Side-chain changes in a nanobody designed against a tail fiber assembly protein

The target, a tail fiber assembly protein from Gammaproteobacteria (possibly one domain of it): MTILIVTEHGLVEEAWLEIRERRDVLIAKTDWIMMPDAPLNDEAKESYRIYRQALRDIPQKFSKVDDVVWPTEPGR

The starting nanobody (VHH), which is the binder: QVQLVESGGGLVQAGGSLRLSCAASGFTFSEAMLWWYRQAPGKEREWVAAIGSVLDITWYADSVKGRFTISRDNAKNTVYLQMNSLKPEDTAVYYCNVQDDTGPSGWKSYWGQGTQVTVSA

The site on the target includes a helical patch formed by D24, V25, I27 and A28, a stretch from D31 through the hydrophobic I33, M34, M35 and P36, and a largely basic helix carrying K45, R49, R52 and R56. At the start, the binder's CDR2 faces the first patch, CDR1 and nearby framework cover the middle, and CDR3 reaches the basic helix. Numbering is sequential along each chain and follows no antibody scheme.

All structures and effects on binding here are computed, and none comes from an experiment. Each variant is compared with the template, the best design so far, and is discarded unless it improves on it.

The first variant is L55P/I57T/G103F, and its predicted effect is strongly negative. In the template, binder L55 rests against target D24 and V25, while I57 and G103 only graze target A28 and R49. The variant cannot be placed reliably, so there are no new contacts to read. Proline might distort CDR2, but any of the three changes could be responsible.

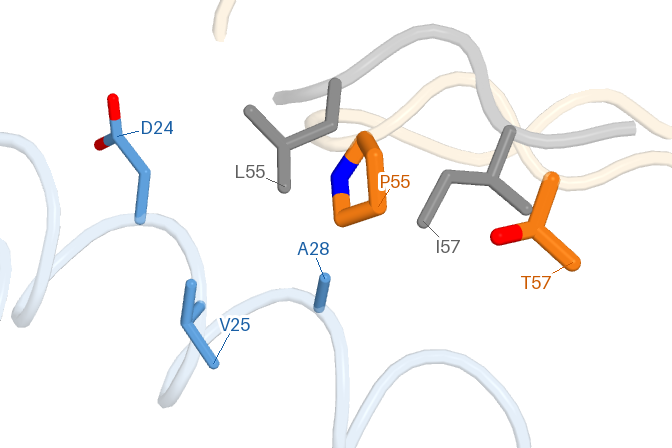
L55P and I57T near target D24, V25 and A28, with old side chains in gray, new ones in orange and target residues in blue, as in all the close-ups. These views use one predicted model apiece and draw its polar contacts as dashes; the text goes by what most predictions agree on, which may be fewer bonds.

T102L has a negative predicted effect. Binder T102 makes only glancing contact with target R56, and with leucine there the binding mode becomes uncertain. A larger, purely hydrophobic side chain may suit this charged area poorly, though the contacts offer little evidence.

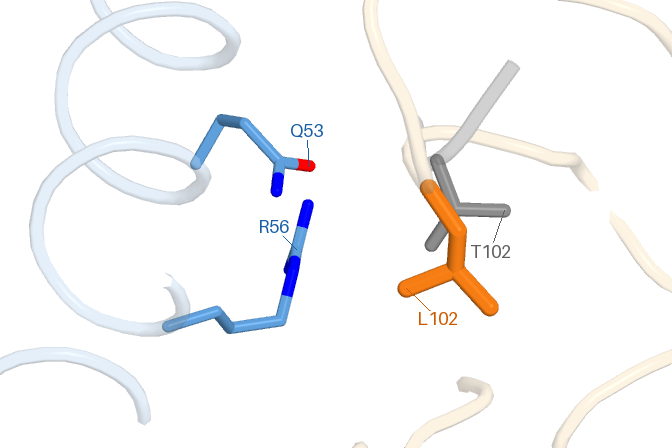
T102L beside target Q53 and R56.

For M33I/S53K/G106S, the predicted effect is strongly negative. Binder M33 lies against target D31 and M34, S53 hydrogen-bonds to that same aspartate through both backbone and side chain, and G106 skims target E46 and R49. No dependable pose emerges for the variant. Lysine could in principle pair with the aspartate but may be too long for serine's place, a guess that this combination cannot settle.

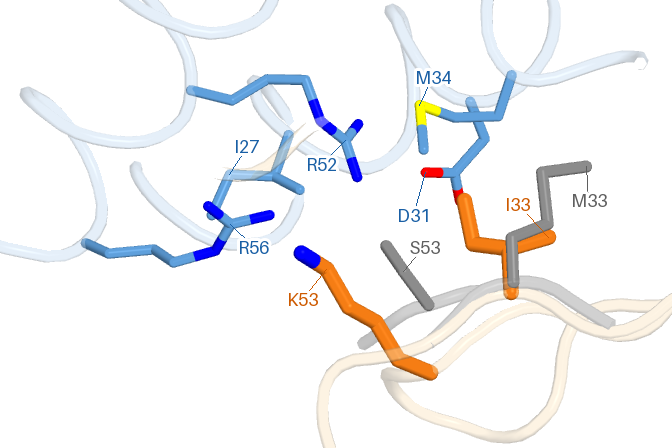
S53K and M33I laid onto the template's pose, with target I27, D31, M34, R52 and R56.

G106D alone gives a negative predicted effect. The glycine lies at the edge of target E46 and R49, and the aspartate variant has no well-defined placement. The new acid might be repelled by the glutamate, or CDR3 may need glycine's backbone freedom here.

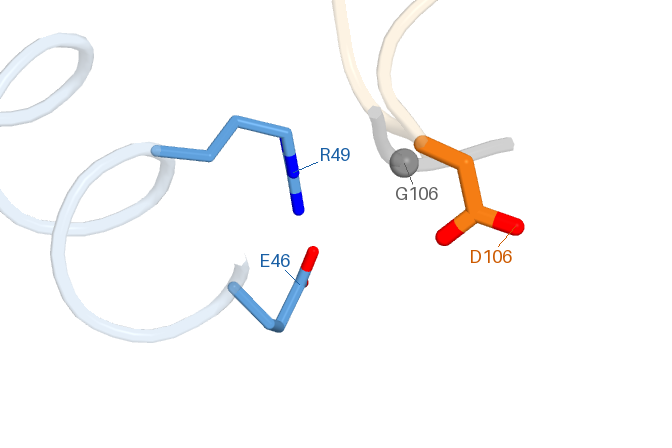
G106D near target E46 and R49.

With Q99N, the predicted effect is negative. Binder Q99 hydrogen-bonds to the backbone of target M34 and leans on P36. The shorter asparagine keeps that bond but leans on M34 instead. Binder W107 gains contacts with target K45 and R49, while binder Y37 loses its bond to target D37 and binder N97 leaves target P36. With gains and losses mixed, the contacts give no clear cause.

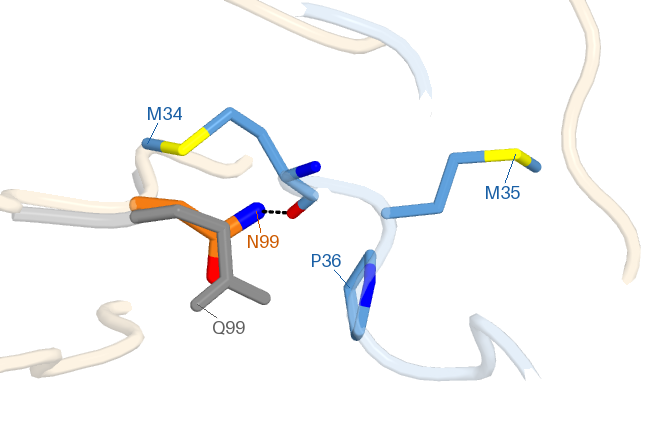
Q99N with target M34, M35 and P36.

Next is W35F, whose predicted effect is positive, so it becomes the template. The binder's tryptophan covers target M35 and P36, whereas phenylalanine covers M34 and M35. Elsewhere, binder W47 reaches target P36, A50 meets target M35, and binder E31 forms a salt bridge with target R56. Binder Y37 and N97 lose their contacts with the target's P36 and D37 loop. The smaller ring probably lets the binder settle more closely around the methionines, whose flexible side chains fit well against aromatic faces.

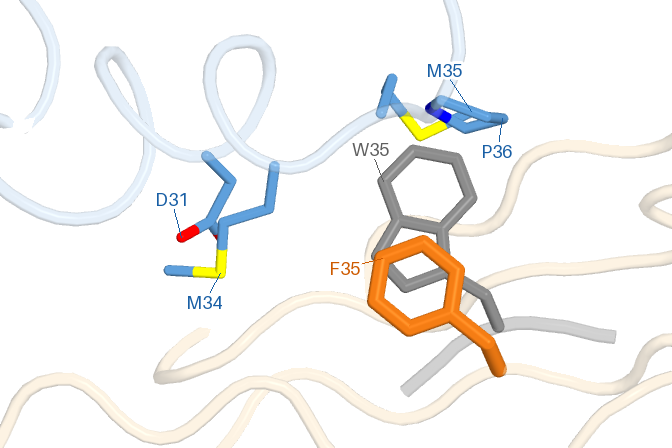
W35F with target D31, M34, M35 and P36.

V54W/L55F/G106A is predicted to have a strongly negative effect. Binder V54 touches target D24, I27 and A28, and tryptophan loses the last of these. Phenylalanine at 55 keeps leucine's contacts with target V25 and A28 and adds D24, while alanine at 106 stays as peripheral as glycine. Binder D101 and S105 even gain contacts. Neighboring aromatics may be too bulky for this helix surface, but the contacts do not account for so large a drop.

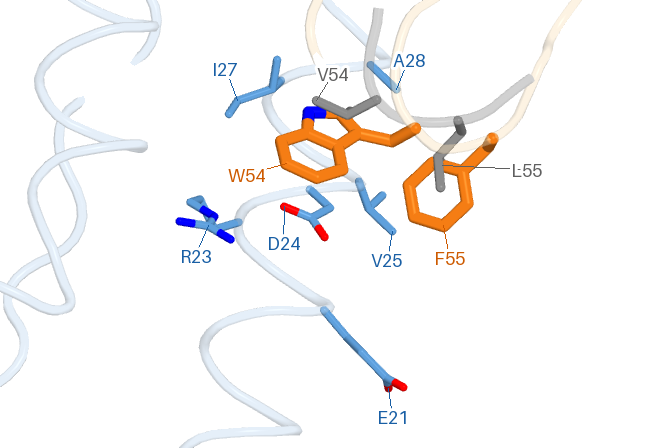
V54W and L55F along the target helix bearing D24, V25, I27 and A28.

The predicted effect of V54D is also strongly negative. Aspartate gives up valine's contacts with target I27 and A28 and sits close to target D24, which has the same charge. Next door, binder L55 loses target V25. Charge repulsion and lost hydrophobic packing together are the likely explanation.

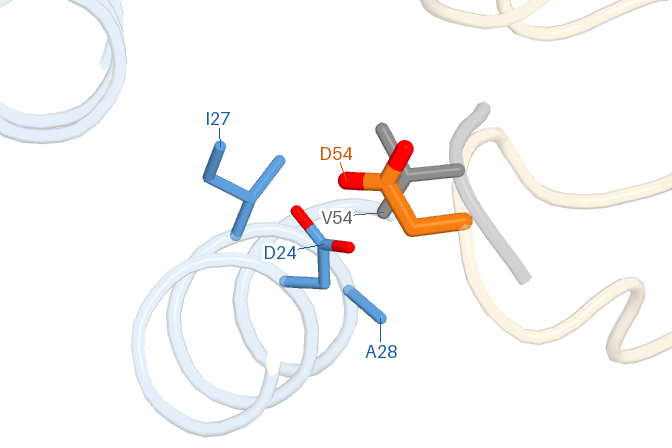
V54D with target D24, I27 and A28.

For L55E, the predicted effect comes out negative. Leucine spans target V25 and A28, but glutamate retains only A28, and a new contact between binder D101 and target M34 evidently does not compensate. A carboxylate is probably a poor cover for this small nonpolar patch.

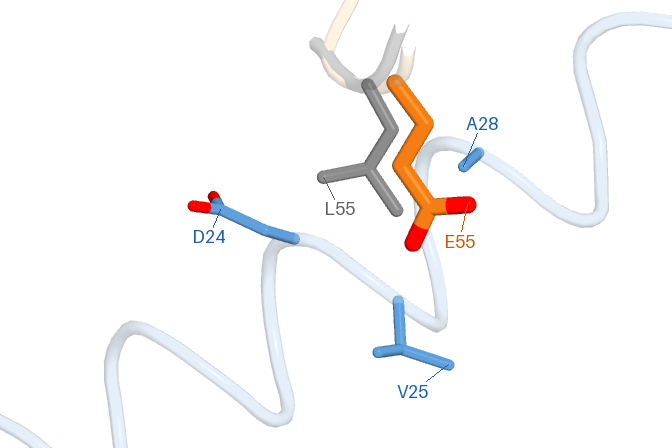
L55E with target D24, V25 and A28.

W107F brings a positive predicted effect and is carried forward. In the current template, binder W107 lies against target I33, M34, K45 and R49 and hydrogen-bonds to the backbone of K45. Phenylalanine loses the bond but keeps all the packing. Lysine and arginine have long hydrocarbon stems, so this spot is more hydrophobic than its charges suggest. The smaller ring may simply fit it more comfortably.

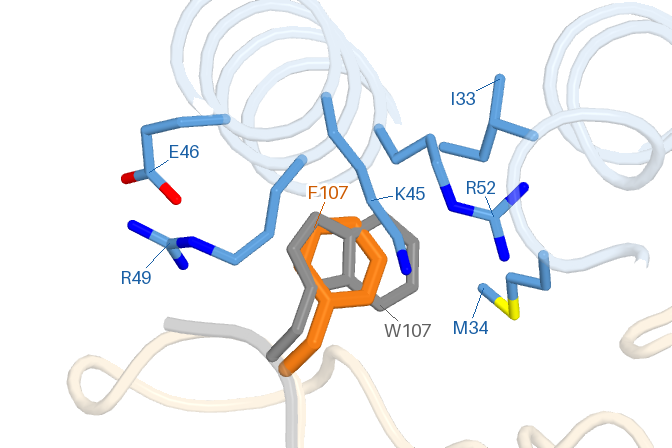
W107F among target I33, M34, K45 and R49.

The variant F35I/D101E/F107L has a negative predicted effect. Isoleucine at 35 keeps target M35 but loses M34, and leucine at 107 keeps only target M34, giving up I33, K45 and R49. Glutamate at 101 preserves aspartate's salt bridges with target R52 and R56, though not its contact with M34. Binder Y37 returns to the target's loop as W47 leaves P36. Losing the aromatic surfaces is a plausible cause, but the changes are not tested separately.

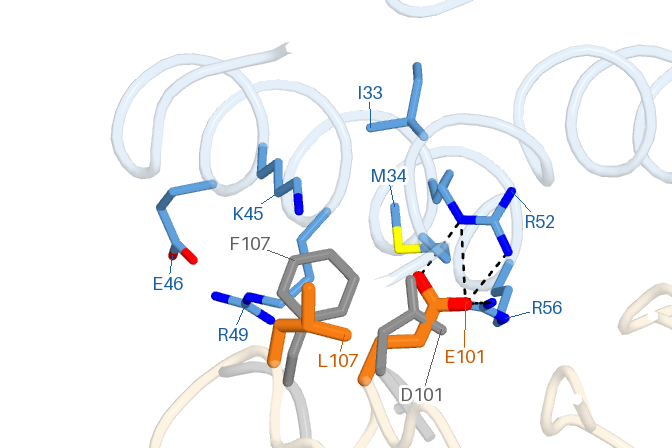
D101E and F107L with target I33, M34, K45, R49, R52 and R56.

G52P/D101E/G106S yields a strongly negative predicted effect. In the template, binder G52 just reaches target D31, D101 pairs with target R52 and R56, and G106 is marginal. The variant's position on the target is unresolved. Since glutamate at 101 kept the salt bridges in the previous variant, suspicion falls more on replacing the glycines, which could reshape CDR2 or CDR3.

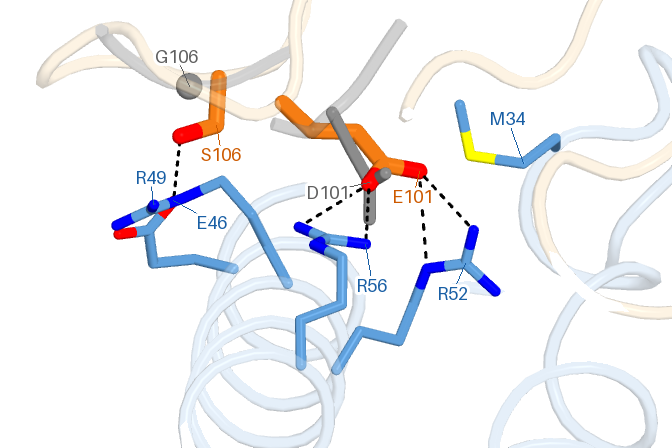
D101E and G106S near target M34, E46, R49, R52 and R56.

With M33Y, the predicted effect is strongly negative. Tyrosine keeps the binder methionine's contacts with target D31 and M34 and adds hydrogen bonds to D31 and R52. However, binder F35 loses target M35, D101 no longer rests against target R52, and F107 loses target I33. The rigid ring seems to win its own bonds by dislodging its neighbors, a reminder that extra hydrogen bonds need not improve an interface.

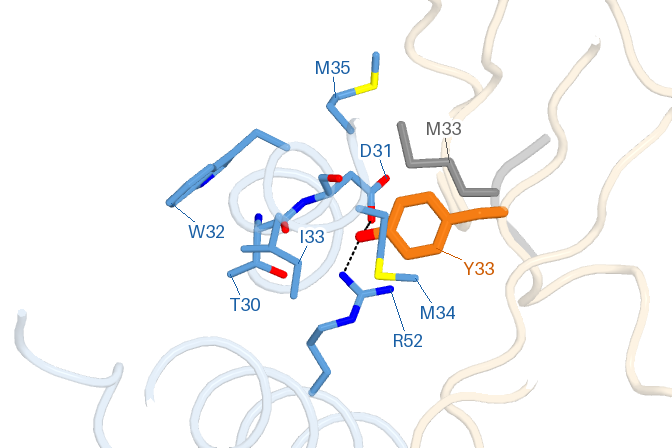
M33Y with target D31, I33, M34, M35 and R52.

F35W/V54I/P104G is likewise predicted to have a strongly negative effect. The restored tryptophan touches target M34, M35 and P36, isoleucine at 54 loses target A28, and position 104 remains at the fringe of target R49. Binder W59 gains target D31, but Q99 loses target M34 and the backbone of G103 loses a hydrogen bond to target R49. Undoing the favorable W35F probably contributes, and removing the proline may loosen CDR3.

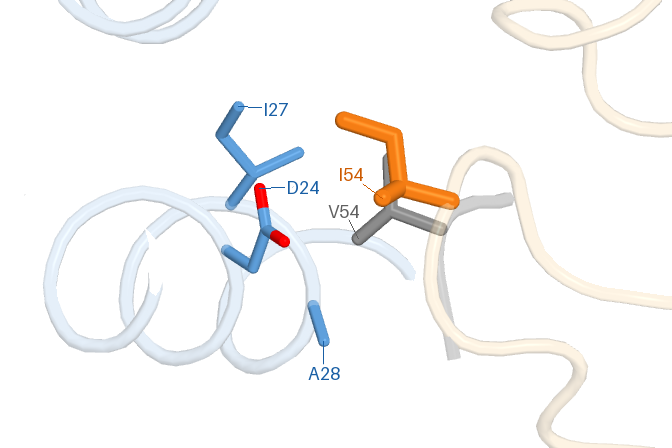
V54I with target D24, I27 and A28.

For G52Q/S53A/P104T, the predicted effect is strongly negative. Glutamine at 52 gains contact with target A28 and a hydrogen bond to D31. Alanine at 53, however, has no stable contact, where serine bonded to target D31 and R52. Threonine at 104 is as peripheral as proline. Binder V54, L55 and F35 also lose target I27, V25 and M35, respectively. The serine's bonds may hold CDR2 in register, although crowding by glutamine could also explain the shift.

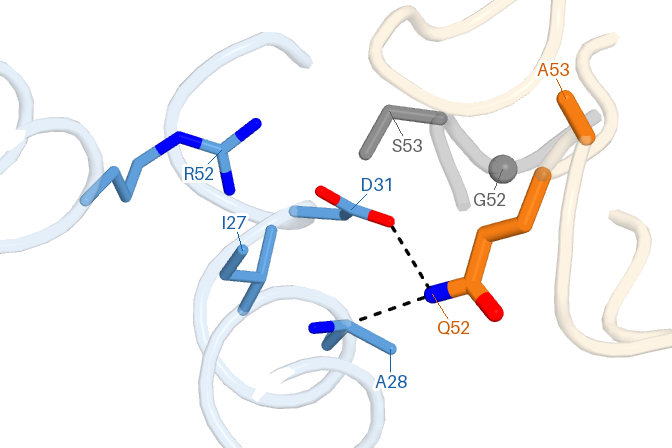
G52Q and S53A with target I27, A28, D31 and R52.

L55I/Q99V/G103Q has a positive predicted effect and becomes the template. Isoleucine at 55 keeps target V25 and A28 and adds D24. Binder Q99 by now only rests against target M34, and valine does the same without a polar amide. Glutamine at 103 keeps glycine's backbone hydrogen bond to target R49. Better nonpolar packing at 55 or 99 is a reasonable inference, but no single change can be credited.

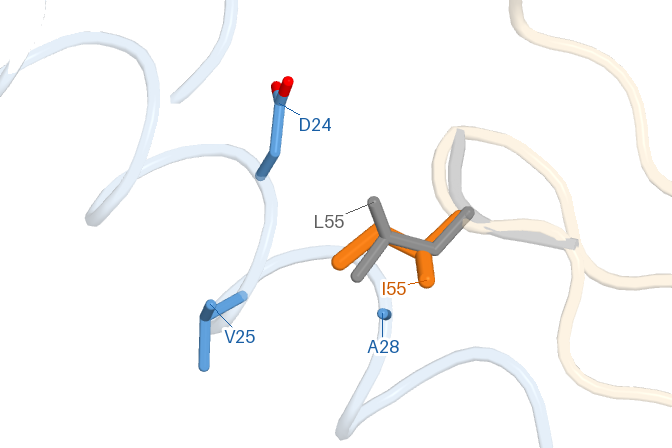
L55I with target D24, V25 and A28.

The predicted effect of E31R/I55F/D101K is strongly negative. In the template, binder E31 forms a salt bridge with target R56, D101 pairs with target R52 and R56, and I55 covers target D24, V25 and A28. The variant has no trustworthy pose. Turning both acids into bases would put positive charge opposite the arginines, which is the likeliest cause, though the phenylalanine may contribute.

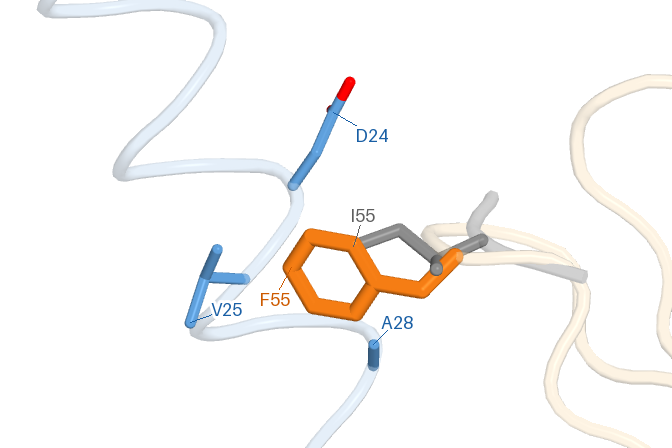
I55F laid onto the template's pose, with target D24, V25 and A28.

D101S gives a negative predicted effect. Aspartate lies against target R49 and R52 and forms salt bridges with R52 and R56. Serine still hydrogen-bonds to R52, and its backbone to R56, but it has no charge to offer. This isolated change suggests that neutral hydrogen bonds cannot fully replace the ion pairs.

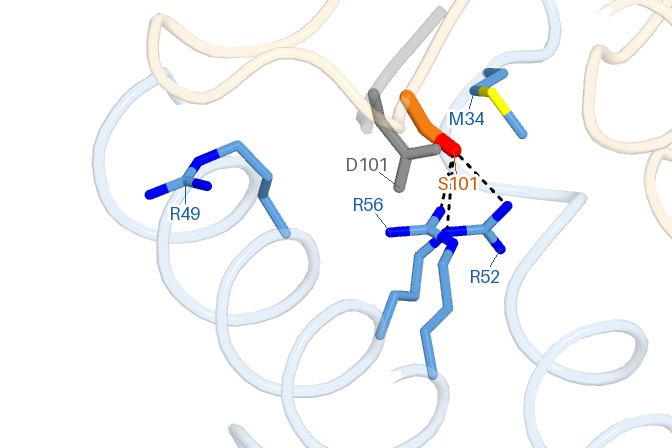
D101S with target M34, R49, R52 and R56.

The best design overall carries W35F/L55I/Q99V/G103Q/W107F. Its predicted binding is far better than that of the start, and its interface is modelled with confidence.

Its sequence: QVQLVESGGGLVQAGGSLRLSCAASGFTFSEAMLFWYRQAPGKEREWVAAIGSVIDITWYADSVKGRFTISRDNAKNTVYLQMNSLKPEDTAVYYCNVVDDTQPSGFKSYWGQGTQVTVSA

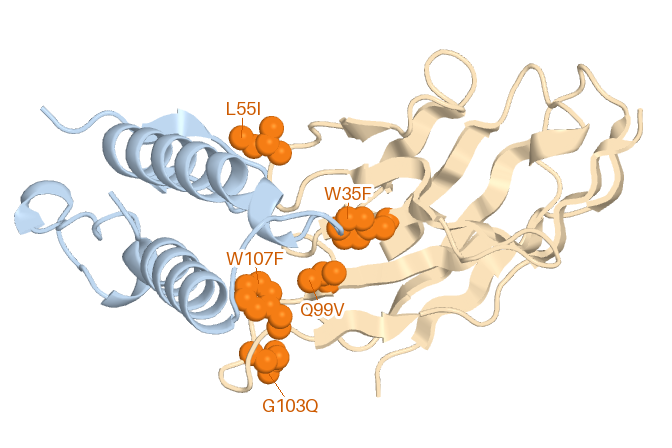
The whole final complex, with the target in pale blue, the binder in pale orange and side chains that differ from the start as orange spheres.

For this target, the predictions favor a closely fitted hydrophobic center around target I33, M34 and M35. Phenylalanine does better than tryptophan at binder positions 35 and 107, and methionine much better than tyrosine at 33, with W47, A50 and V99 completing the cover. Against the target's D24 to A28 patch, they favor compact nonpolar side chains: valine at 54 and isoleucine or leucine at 55. On the polar side, they favor serine at binder 53, bonded to target D31 and R52, and the binder acids D101 and E31 facing the target's arginines, with the more direct evidence for D101.

The predictions argue against acids at binder 54, 55 or 106, leucine at 102, and giving up the negative charge at 101. Aromatics at 54 and 55, aliphatic replacements at 35 and 107, and replacing G52, S53 or P104 also look unfavorable, although those changes appear only in combinations.